The target was an HTH gntR-type domain-containing protein from Actinomycetes.

Target sequence: MVERTGRAGYLQIADDLRERIRTGEMAPGSPLPSTARLAETYEVSLGVVKMAVGILRTEGLVVGQQGKGVFVREGAAPEPSGTSEDPLTEIRAALREQSRRIERLEATVAELGGRSASAKK

Starting antibody Fv, numbered sequentially along each chain: VH: EVQLVQSGAEVKKPGESLKISCKGSGYFFNVYYIGWVRQMPGKGLEWMGDIFPKKSTTTYSEKFKVQVTISADKSISTAYLQWSSLKASDTAMYYCARLGIGPMDPSLKWFVYWGQGTLVTVSS VL: DIVMTQTPLSLSVTPGQPASISCRSSQSLVNSNGNNNLHWYLQKPGQSPQLLIYKGSSRYWGVPDRFSGSGSGTDFTLKISRVEAEDVGVYYCSQHLDGRATFGQGTKVEIK

Co-folded model of the target and the binder:
Amino acid sequence: MVERTGRAGYLQIADDLRERIRTGEMAPGSPLPSTARLAETYEVSLGVVKMAVGILRTEGLVVGQQGKGVFVREGAAPEPSGTSEDPLTEIRAALREQSRRIERLEATVAELGGRSASAKK
Amino acid sequence: EVQLVQSGAEVKKPGESLKISCKGSGYFFNVYYIGWVRQMPGKGLEWMGDIFPKKSTTTYSEKFKVQVTISADKSISTAYLQWSSLKASDTAMYYCARLGIGPMDPSLKWFVYWGQGTLVTVSS
Amino acid sequence: DIVMTQTPLSLSVTPGQPASISCRSSQSLVNSNGNNNLHWYLQKPGQSPQLLIYKGSSRYWGVPDRFSGSGSGTDFTLKISRVEAEDVGVYYCSQHLDGRATFGQGTKVEIK
Repeated sequence: MVERTGRAGYLQIADDLRERIRTGEMAPGSPLPSTARLAETYEVSLGVVKMAVGILRTEGLVVGQQGKGVFVREGAAPEPSGTSEDPLTEIRAALREQSRRIERLEATVAELGGRSASAKK
Repeated sequence: EVQLVQSGAEVKKPGESLKISCKGSGYFFNVYYIGWVRQMPGKGLEWMGDIFPKKSTTTYSEKFKVQVTISADKSISTAYLQWSSLKASDTAMYYCARLGIGPMDPSLKWFVYWGQGTLVTVSS
Repeated sequence: DIVMTQTPLSLSVTPGQPASISCRSSQSLVNSNGNNNLHWYLQKPGQSPQLLIYKGSSRYWGVPDRFSGSGSGTDFTLKISRVEAEDVGVYYCSQHLDGRATFGQGTKVEIK
């Protein structure tokens, strides 16, 4: 059931499927339920499900295999923070990830506005 | 973000009825089990039962099945736990929790998100 | 009902030292797909329980790697490689096989 939050239904379904990957409900390498099963589960059209899965594919969380369906990509499951025993290594990794996210957002904003406003180093 | 927000603390007398709530947000409420867990003062966790809101299917612990009713209102993404007649022994903290389930296997479940708890005090 | 038995029920650990908690079930927790239906939770003082380990050995998102789960069938272990102050609380194992859940008695972990 799509929530009444003003957020598009396919985005809410994508959020839910991403969460199932994160919680381990959908393990790396395992198949997603069929488009029909997902449509029945969420009570939406096949097209809405296809859009939601498309988002996960764009994010690199799932892959399609021709004639076999859609699978959770190997290595897609989120790993807990703290996989490093060295706290400084963890902090540096987190900082690098945040920097990459900022760069991606700045690039998106620049594309929408026609140029980068970022003072990147 | 997934959130489970429970109704506030209750102070009641024996024999009174009570219905406490758990509102889920940030996820598809209807397609996840919600369970209720009791914790008596100074004691461990006890599963009371759960509900699958899409089908209104409930499963109860044998200990609790005649003492409480579990229900849900899908239109407002809210689960309920209710007593028709409270006893002093019902004094406890009550948690709701959303379950995770394995792909294609509803028998493989675990409690992923927990509400903040509702303290129920029943005394004369 | 499946009985879950934790040992020890209380544990006092010097900071930085390892801790180990055992959980045994009265019957096998392996489901039809070969997964262990055994999960670990921590309840810190004054807080709601939080998921640590699901399916016997899988760490939940955000759980530090000093926590590890192992075991299969009826015997399971939670290990903390180096106990820190924020690890204080009561640890519970649980199962939710066949739609009915039970918890272990809990293991209280304290720093000393």

All structures and outcomes reported here were predicted by a structural model, and none was verified by measurement.

The first variant changed VH Gly102 to Lys and VH Met104 to Gln in CDR-H3, where the original residues only grazed target Glu25 and Pro33, respectively. Predicted binding was essentially unchanged, and the starting design remained the running best. VH Gln104 lay against target Pro31 and hydrogen-bonded to its backbone, but VH Lys102 formed no salt bridge with Glu25. Small gains and losses elsewhere may have cancelled out.

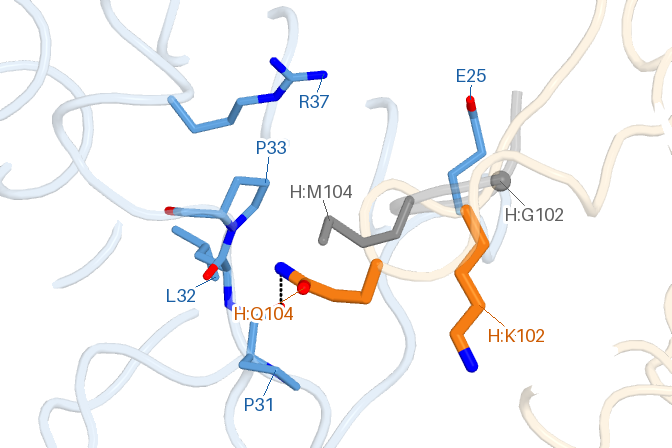
VH Gly102 to Lys and Met104 to Gln, with old side chains in gray, new ones in orange and target residues, including Glu25, Pro31 and Pro33, in blue. The close-ups each come from a single predicted structure, whose polar contacts are dashed; a bond that most other predictions lack is treated as absent in the text.

VH Tyr32 to Trp in CDR-H1 was paired with VH Lys54 to His in CDR-H2. The tyrosine had packed against and hydrogen-bonded to target Asp16 and Arg20, while the lysine bonded to the target backbone at Glu40 and Thr41. The modelled interface deteriorated sharply, and the antibody could not be placed reliably. The new rings probably could not reproduce the original hydrogen-bond geometry, although either substitution could have been responsible.

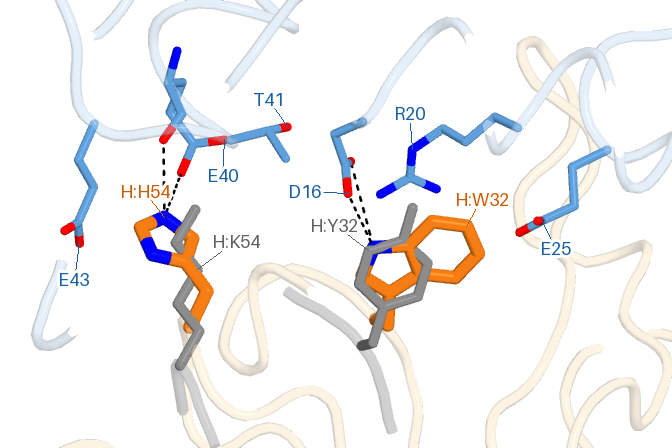
VH Tyr32 to Trp and Lys54 to His, with target Asp16, Arg20, Glu40 and Thr41.

The next variant combined VH Phe28 to Leu with VH Gly100 to Lys. Phe28, in CDR-H1, had rested against target Met1, Val2, Gln12, Ile13, Asp16 and Tyr42, whereas Gly100, in CDR-H3, scarcely reached target Glu25. This variant was expected to be a much weaker binder. With no dependable pose, lost packing at position 28 could not be distinguished from crowding at position 100.

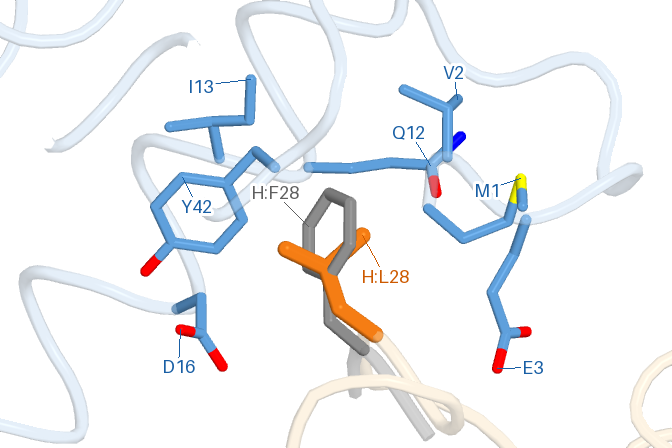
VH Phe28 to Leu, overlaid on the earlier pose, with target Gln12, Ile13, Asp16 and Tyr42.

VH Trp110 to Ser and VL Tyr60 to Asn replaced a CDR-H3 ring covering target Gly24 and Glu25 and a CDR-L2 ring against target Thr23. The modelled interface deteriorated, and the new contacts could not be assigned. Small polar side chains plausibly offered too little surface to cover the end of this target helix and the following loop.

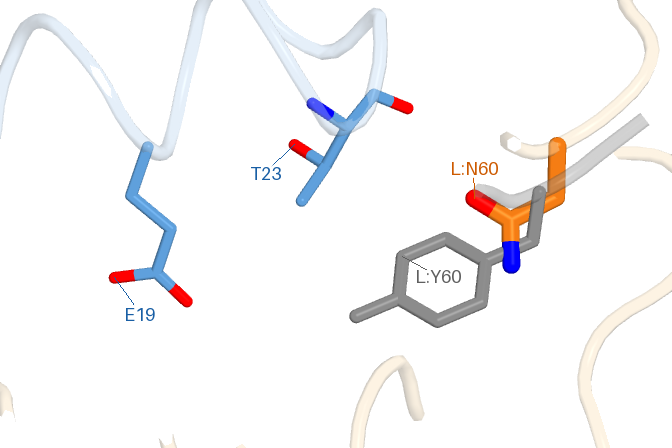
VL Tyr60 to Asn, with target Glu19 and Thr23.

In CDR-H1, VH Tyr27 to Trp accompanied VH Phe28 to Val. Tyr27 had only brushed target Asp16, beside the broad patch occupied by Phe28. The modelled interface was about as good as before, and neither substitution was kept. VH Val28 retained packing against target Asp16 and Tyr42, while VH Val31 and Lys54 gained contacts with target Tyr42 and Glu43, respectively. These may have compensated for the smaller side chain, since VH Trp27 remained peripheral.

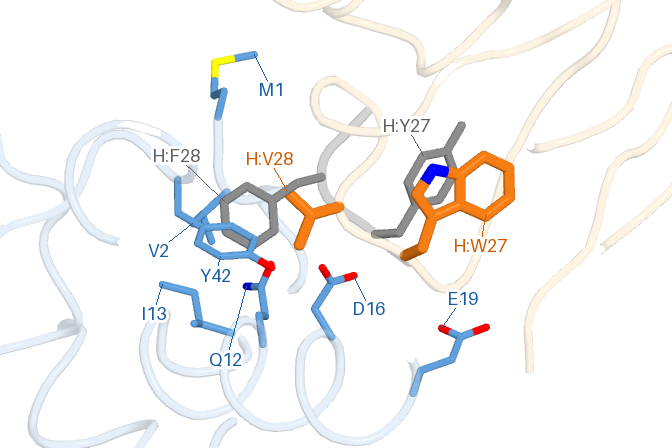
VH Tyr27 to Trp and Phe28 to Val, with target Gln12, Ile13, Asp16 and Tyr42.

Two CDR-H3 substitutions followed, VH Pro103 to Asp and VH Tyr113 to Arg. The proline had lain against target Glu25 and Met26, and the tyrosine had contacted target Glu19 through packing and a hydrogen bond. The variant was expected to be a stronger binder and became the running best. VH Asp103 made a backbone-to-backbone hydrogen bond with Glu25, and VH Arg113 formed a salt bridge with Glu19, despite the nearby positive charge of target Arg22. Replacing proline freed a backbone NH, so either that donor or the new charge pair could have explained the gain.

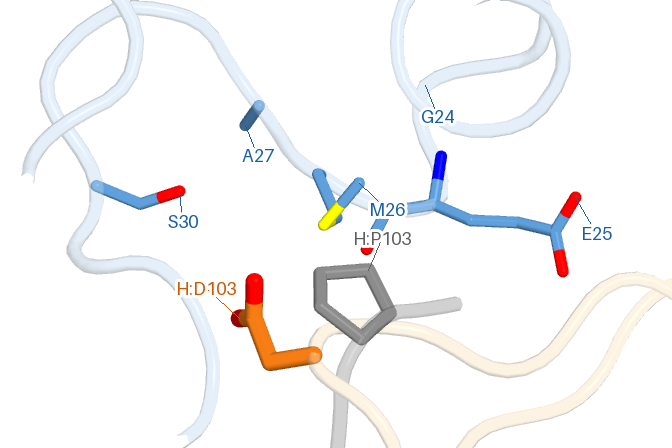
VH Pro103 to Asp, with target Gly24, Glu25, Met26 and Ala27.

On this background, VH Phe28 to Gln and VH Trp110 to Tyr altered the residues facing target Ile13 and Tyr42 at one site and Glu25 at the other. A much weaker binder was predicted, with no well-defined arrangement of the chains. A polar amide may have suited the largely nonpolar contact poorly, and tyrosine may have covered less of the target loop.

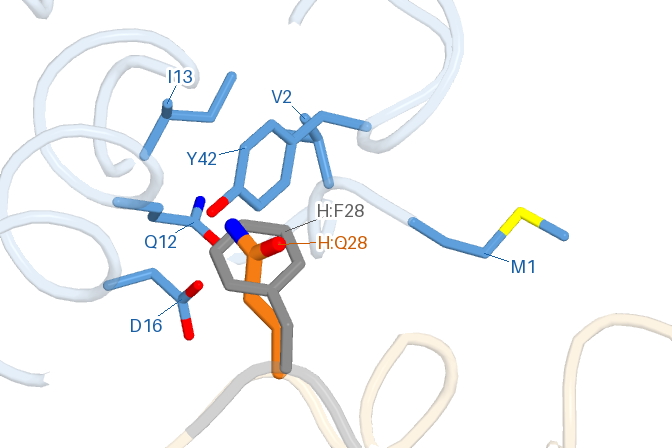
VH Phe28 to Gln, overlaid on the earlier pose, with target Gln12, Ile13, Asp16 and Tyr42.

VH Gly100 to His was tested with VL Tyr60 to Phe, at positions that had skimmed target Glu25 and packed against target Thr23, respectively. The modelled interface deteriorated greatly. VL Phe60 still met Thr23, but VH His100 made only marginal contact with target Arg20 and Glu25. The antibody shifted, losing the backbone hydrogen bond from VH Ile101 to Glu25 and the packing of VH Val112 against Thr23. Added bulk at position 100 probably displaced CDR-H3.

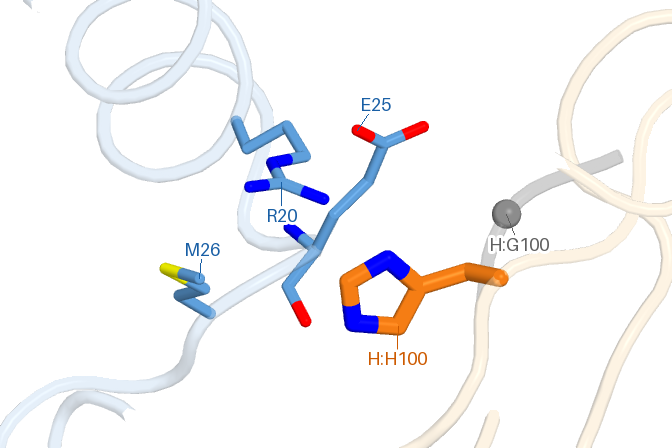
VH Gly100 to His, with target Arg20, Glu25 and Met26.

Another variant carried VH Phe28 to Glu and VH Asp103 to Gln. Phe28 had occupied the patch that included target Asp16, and Asp103 had bonded to the backbone of target Glu25. The result was expected to be a far weaker binder and had no reliable pose. A carboxylate among nonpolar groups and close to Asp16 was a likely liability, though its effect was not isolated.

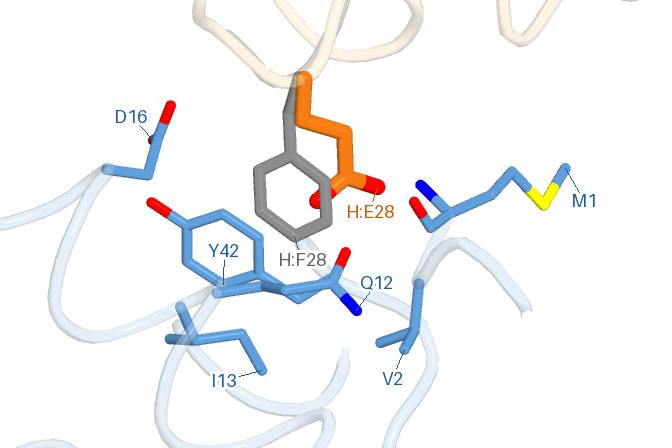
VH Phe28 to Glu, overlaid on the earlier pose, with target Ile13, Asp16 and Tyr42.

VH Gly100 to Thr and VH Gly102 to Asp added side chains at two positions that had only lightly touched target Glu25. The modelled interface deteriorated. VH Thr100 hydrogen-bonded to Glu25, while VH Asp102 found no stable partner. In the shifted pose, target Arg20 formed a salt bridge with VH Asp103 but lost its contacts with VH Tyr32, and VH Val31 left target Thr41. The new bonds apparently did not make up for the disturbance to CDR-H1.

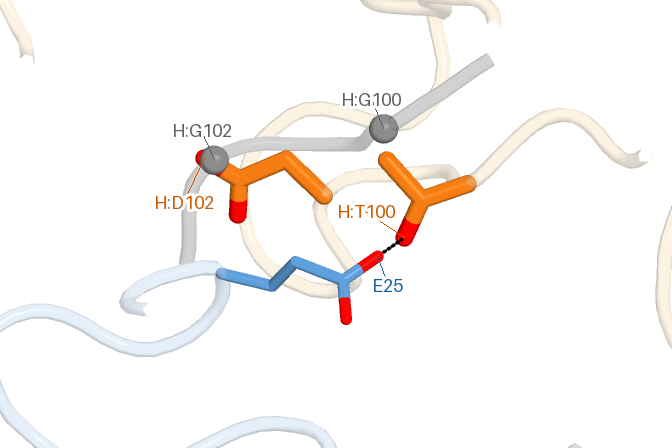
VH Gly100 to Thr and Gly102 to Asp, with target Glu25.

VH Phe28 to Tyr added a hydroxyl to the ring facing target Ile13 and Tyr42, while VH Trp110 to Asn removed the indole over target Glu25. This pair was expected to give a much weaker binder, and no trustworthy pose emerged. Loss of the indole fitted the earlier results at position 110, but the hydroxyl may also have been difficult to accommodate.

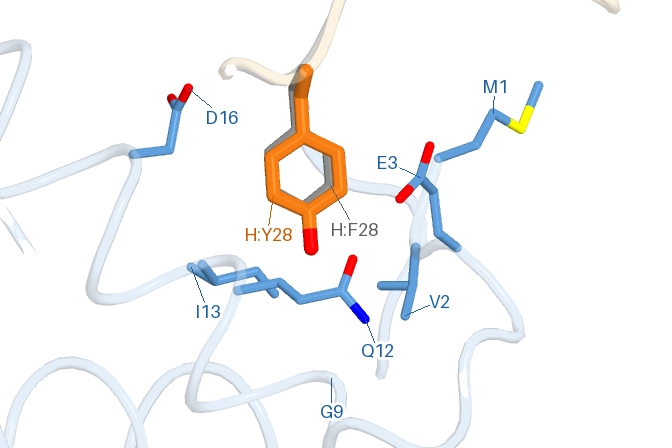
VH Phe28 to Tyr, overlaid on the earlier pose, with target Val2, Gln12, Ile13 and Asp16.

VH Tyr32 to Met was combined with VH Val112 to Phe in CDR-H3. Tyr32 had engaged target Asp16 and Arg20, and Val112 had sat against target Thr23. The modelled interface deteriorated severely, leaving the pose uncertain. Methionine lacked the hydrogen-bonding hydroxyl, and phenylalanine may have been too large for the space beside Thr23.

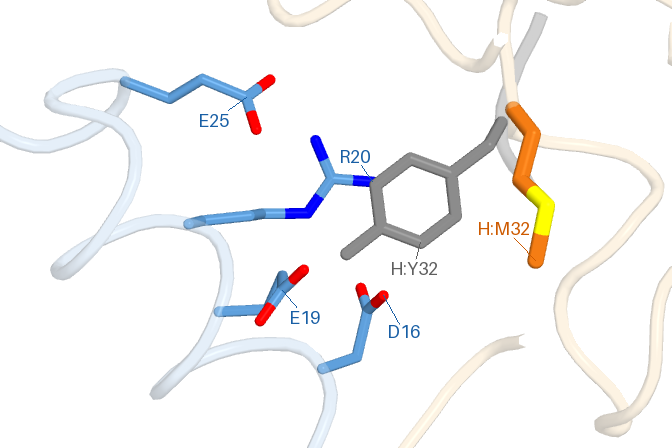
VH Tyr32 to Met, with target Asp16, Glu19, Arg20 and Glu25.

VH Val31 to Tyr in CDR-H1 and VL Tyr54 to Asp in the framework changed residues that had contacted target Thr41 and Gly24, respectively. A far weaker binder was expected, and its contacts could not be resolved. Possible causes included crowding at Thr41 and the exchange of an aromatic surface for a negative charge near target Glu25.

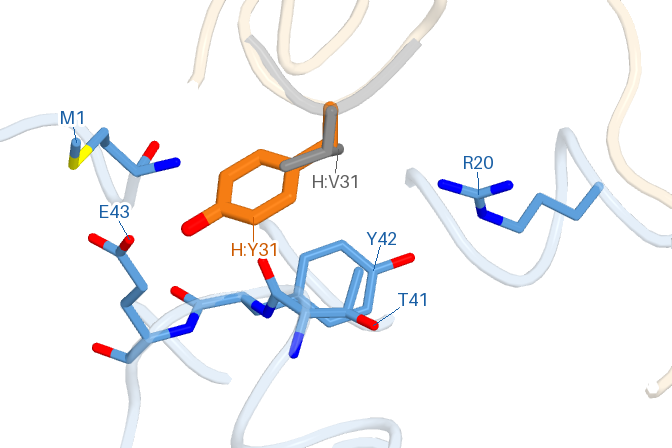
VH Val31 to Tyr, overlaid on the earlier pose, with target Arg20, Thr41, Tyr42 and Glu43.

VH Asn30 to Phe in CDR-H1 was then paired with VL Tyr60 to Phe. The asparagine had hardly touched target Met1, and the tyrosine had rested on target Thr23. The modelled interface improved, and both substitutions entered the running best. As the pose shifted, VH Phe30 packed against target Tyr42 and Glu43, VL Phe60 stayed on Thr23 and VL Trp61 reached target Pro80. VH Arg113 no longer lay close to target Arg22, although VH Arg98 lost a salt bridge with target Glu19. New packing at position 30 was a plausible, but not isolated, source of the gain. The tolerance of VL Phe60 here also pointed to VH His100 as the cause of the earlier loss.

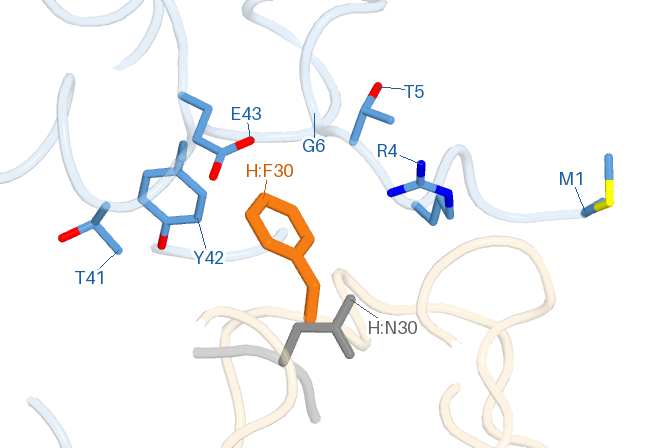
VH Asn30 to Phe, with target Met1, Thr41, Tyr42 and Glu43.

VH Phe28 to Ile was introduced with VH Val112 to Gln. In the running best, Phe28 had contacted target Gln12, Ile13, Asp16 and Tyr42, and Val112 had contacted target Thr23. Expected to be a stronger binder, this variant became the running best. VH Ile28 packed against target Val2, Gln12, Ile13 and Tyr42, while VH Gln112 kept the Thr23 contact and hydrogen-bonded to target Thr23 and Glu25. The pose moved again: target Arg20 exchanged its hydrogen bond with VH Tyr32 for one with the VH Val31 backbone, and VH Arg98 lost its salt bridge with Glu25. The gain probably reflected added polar bonds alongside preserved hydrophobic packing.

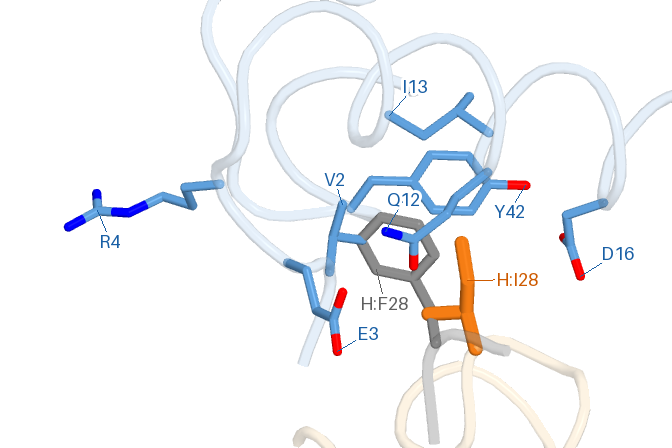
VH Phe28 to Ile, with target Val2, Gln12, Ile13, Asp16 and Tyr42.

The best design overall carried VH Ile28, Phe30, Asp103, Gln112 and Arg113 together with VL Phe60. Its interface was modelled with confidence, and it was expected to be a far stronger binder than the starting antibody.

Final sequence: VH: EVQLVQSGAEVKKPGESLKISCKGSGYIFFVYYIGWVRQMPGKGLEWMGDIFPKKSTTTYSEKFKVQVTISADKSISTAYLQWSSLKASDTAMYYCARLGIGDMDPSLKWFQRWGQGTLVTVSS VL: DIVMTQTPLSLSVTPGQPASISCRSSQSLVNSNGNNNLHWYLQKPGQSPQLLIYKGSSRFWGVPDRFSGSGSGTDFTLKISRVEAEDVGVYYCSQHLDGRATFGQGTKVEIK

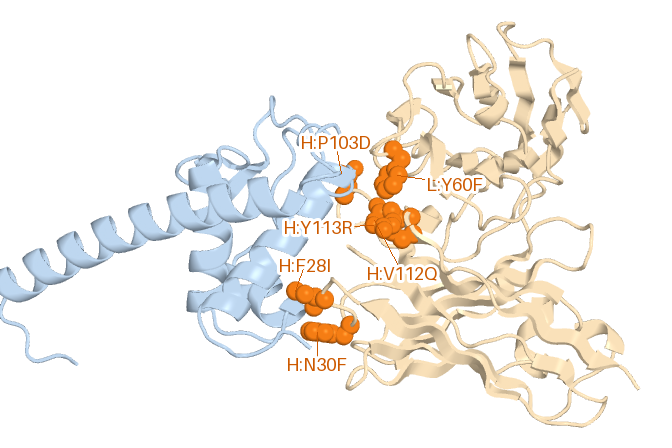
The final complex, with the target in pale blue, the binder in pale orange and side chains that differ from the start as orange spheres.

Taken together, the predictions favored hydrophobic CDR-H1 side chains against the target surface around Ile13 and Tyr42: isoleucine or phenylalanine at VH 28, phenylalanine at VH 30 and a compact valine at VH 31. Beside these, VH Tyr32 supplied a ring and a hydroxyl for target Asp16 and Arg20. Positive side chains complemented the target's acidic residues in the final model, with VH Lys54 pairing with Glu40 and Glu43, VH Lys74 with Glu43, and VH Arg98 with Glu19.

Around target Thr23 to Glu25, the predictions favored backbone hydrogen bonds from VH 101 and 103, glycine at VH 100 and a hydrogen-bonding amide at VH 112, enclosed by the rings of VH Trp110, VL Tyr54 and VL Phe60. They disfavored variants with polar or charged groups at VH 28, a side chain at VH 100, or replacements for VH Tyr32 or Trp110. Because every substitution was made as part of a pair, these preferences for individual positions remained inferences.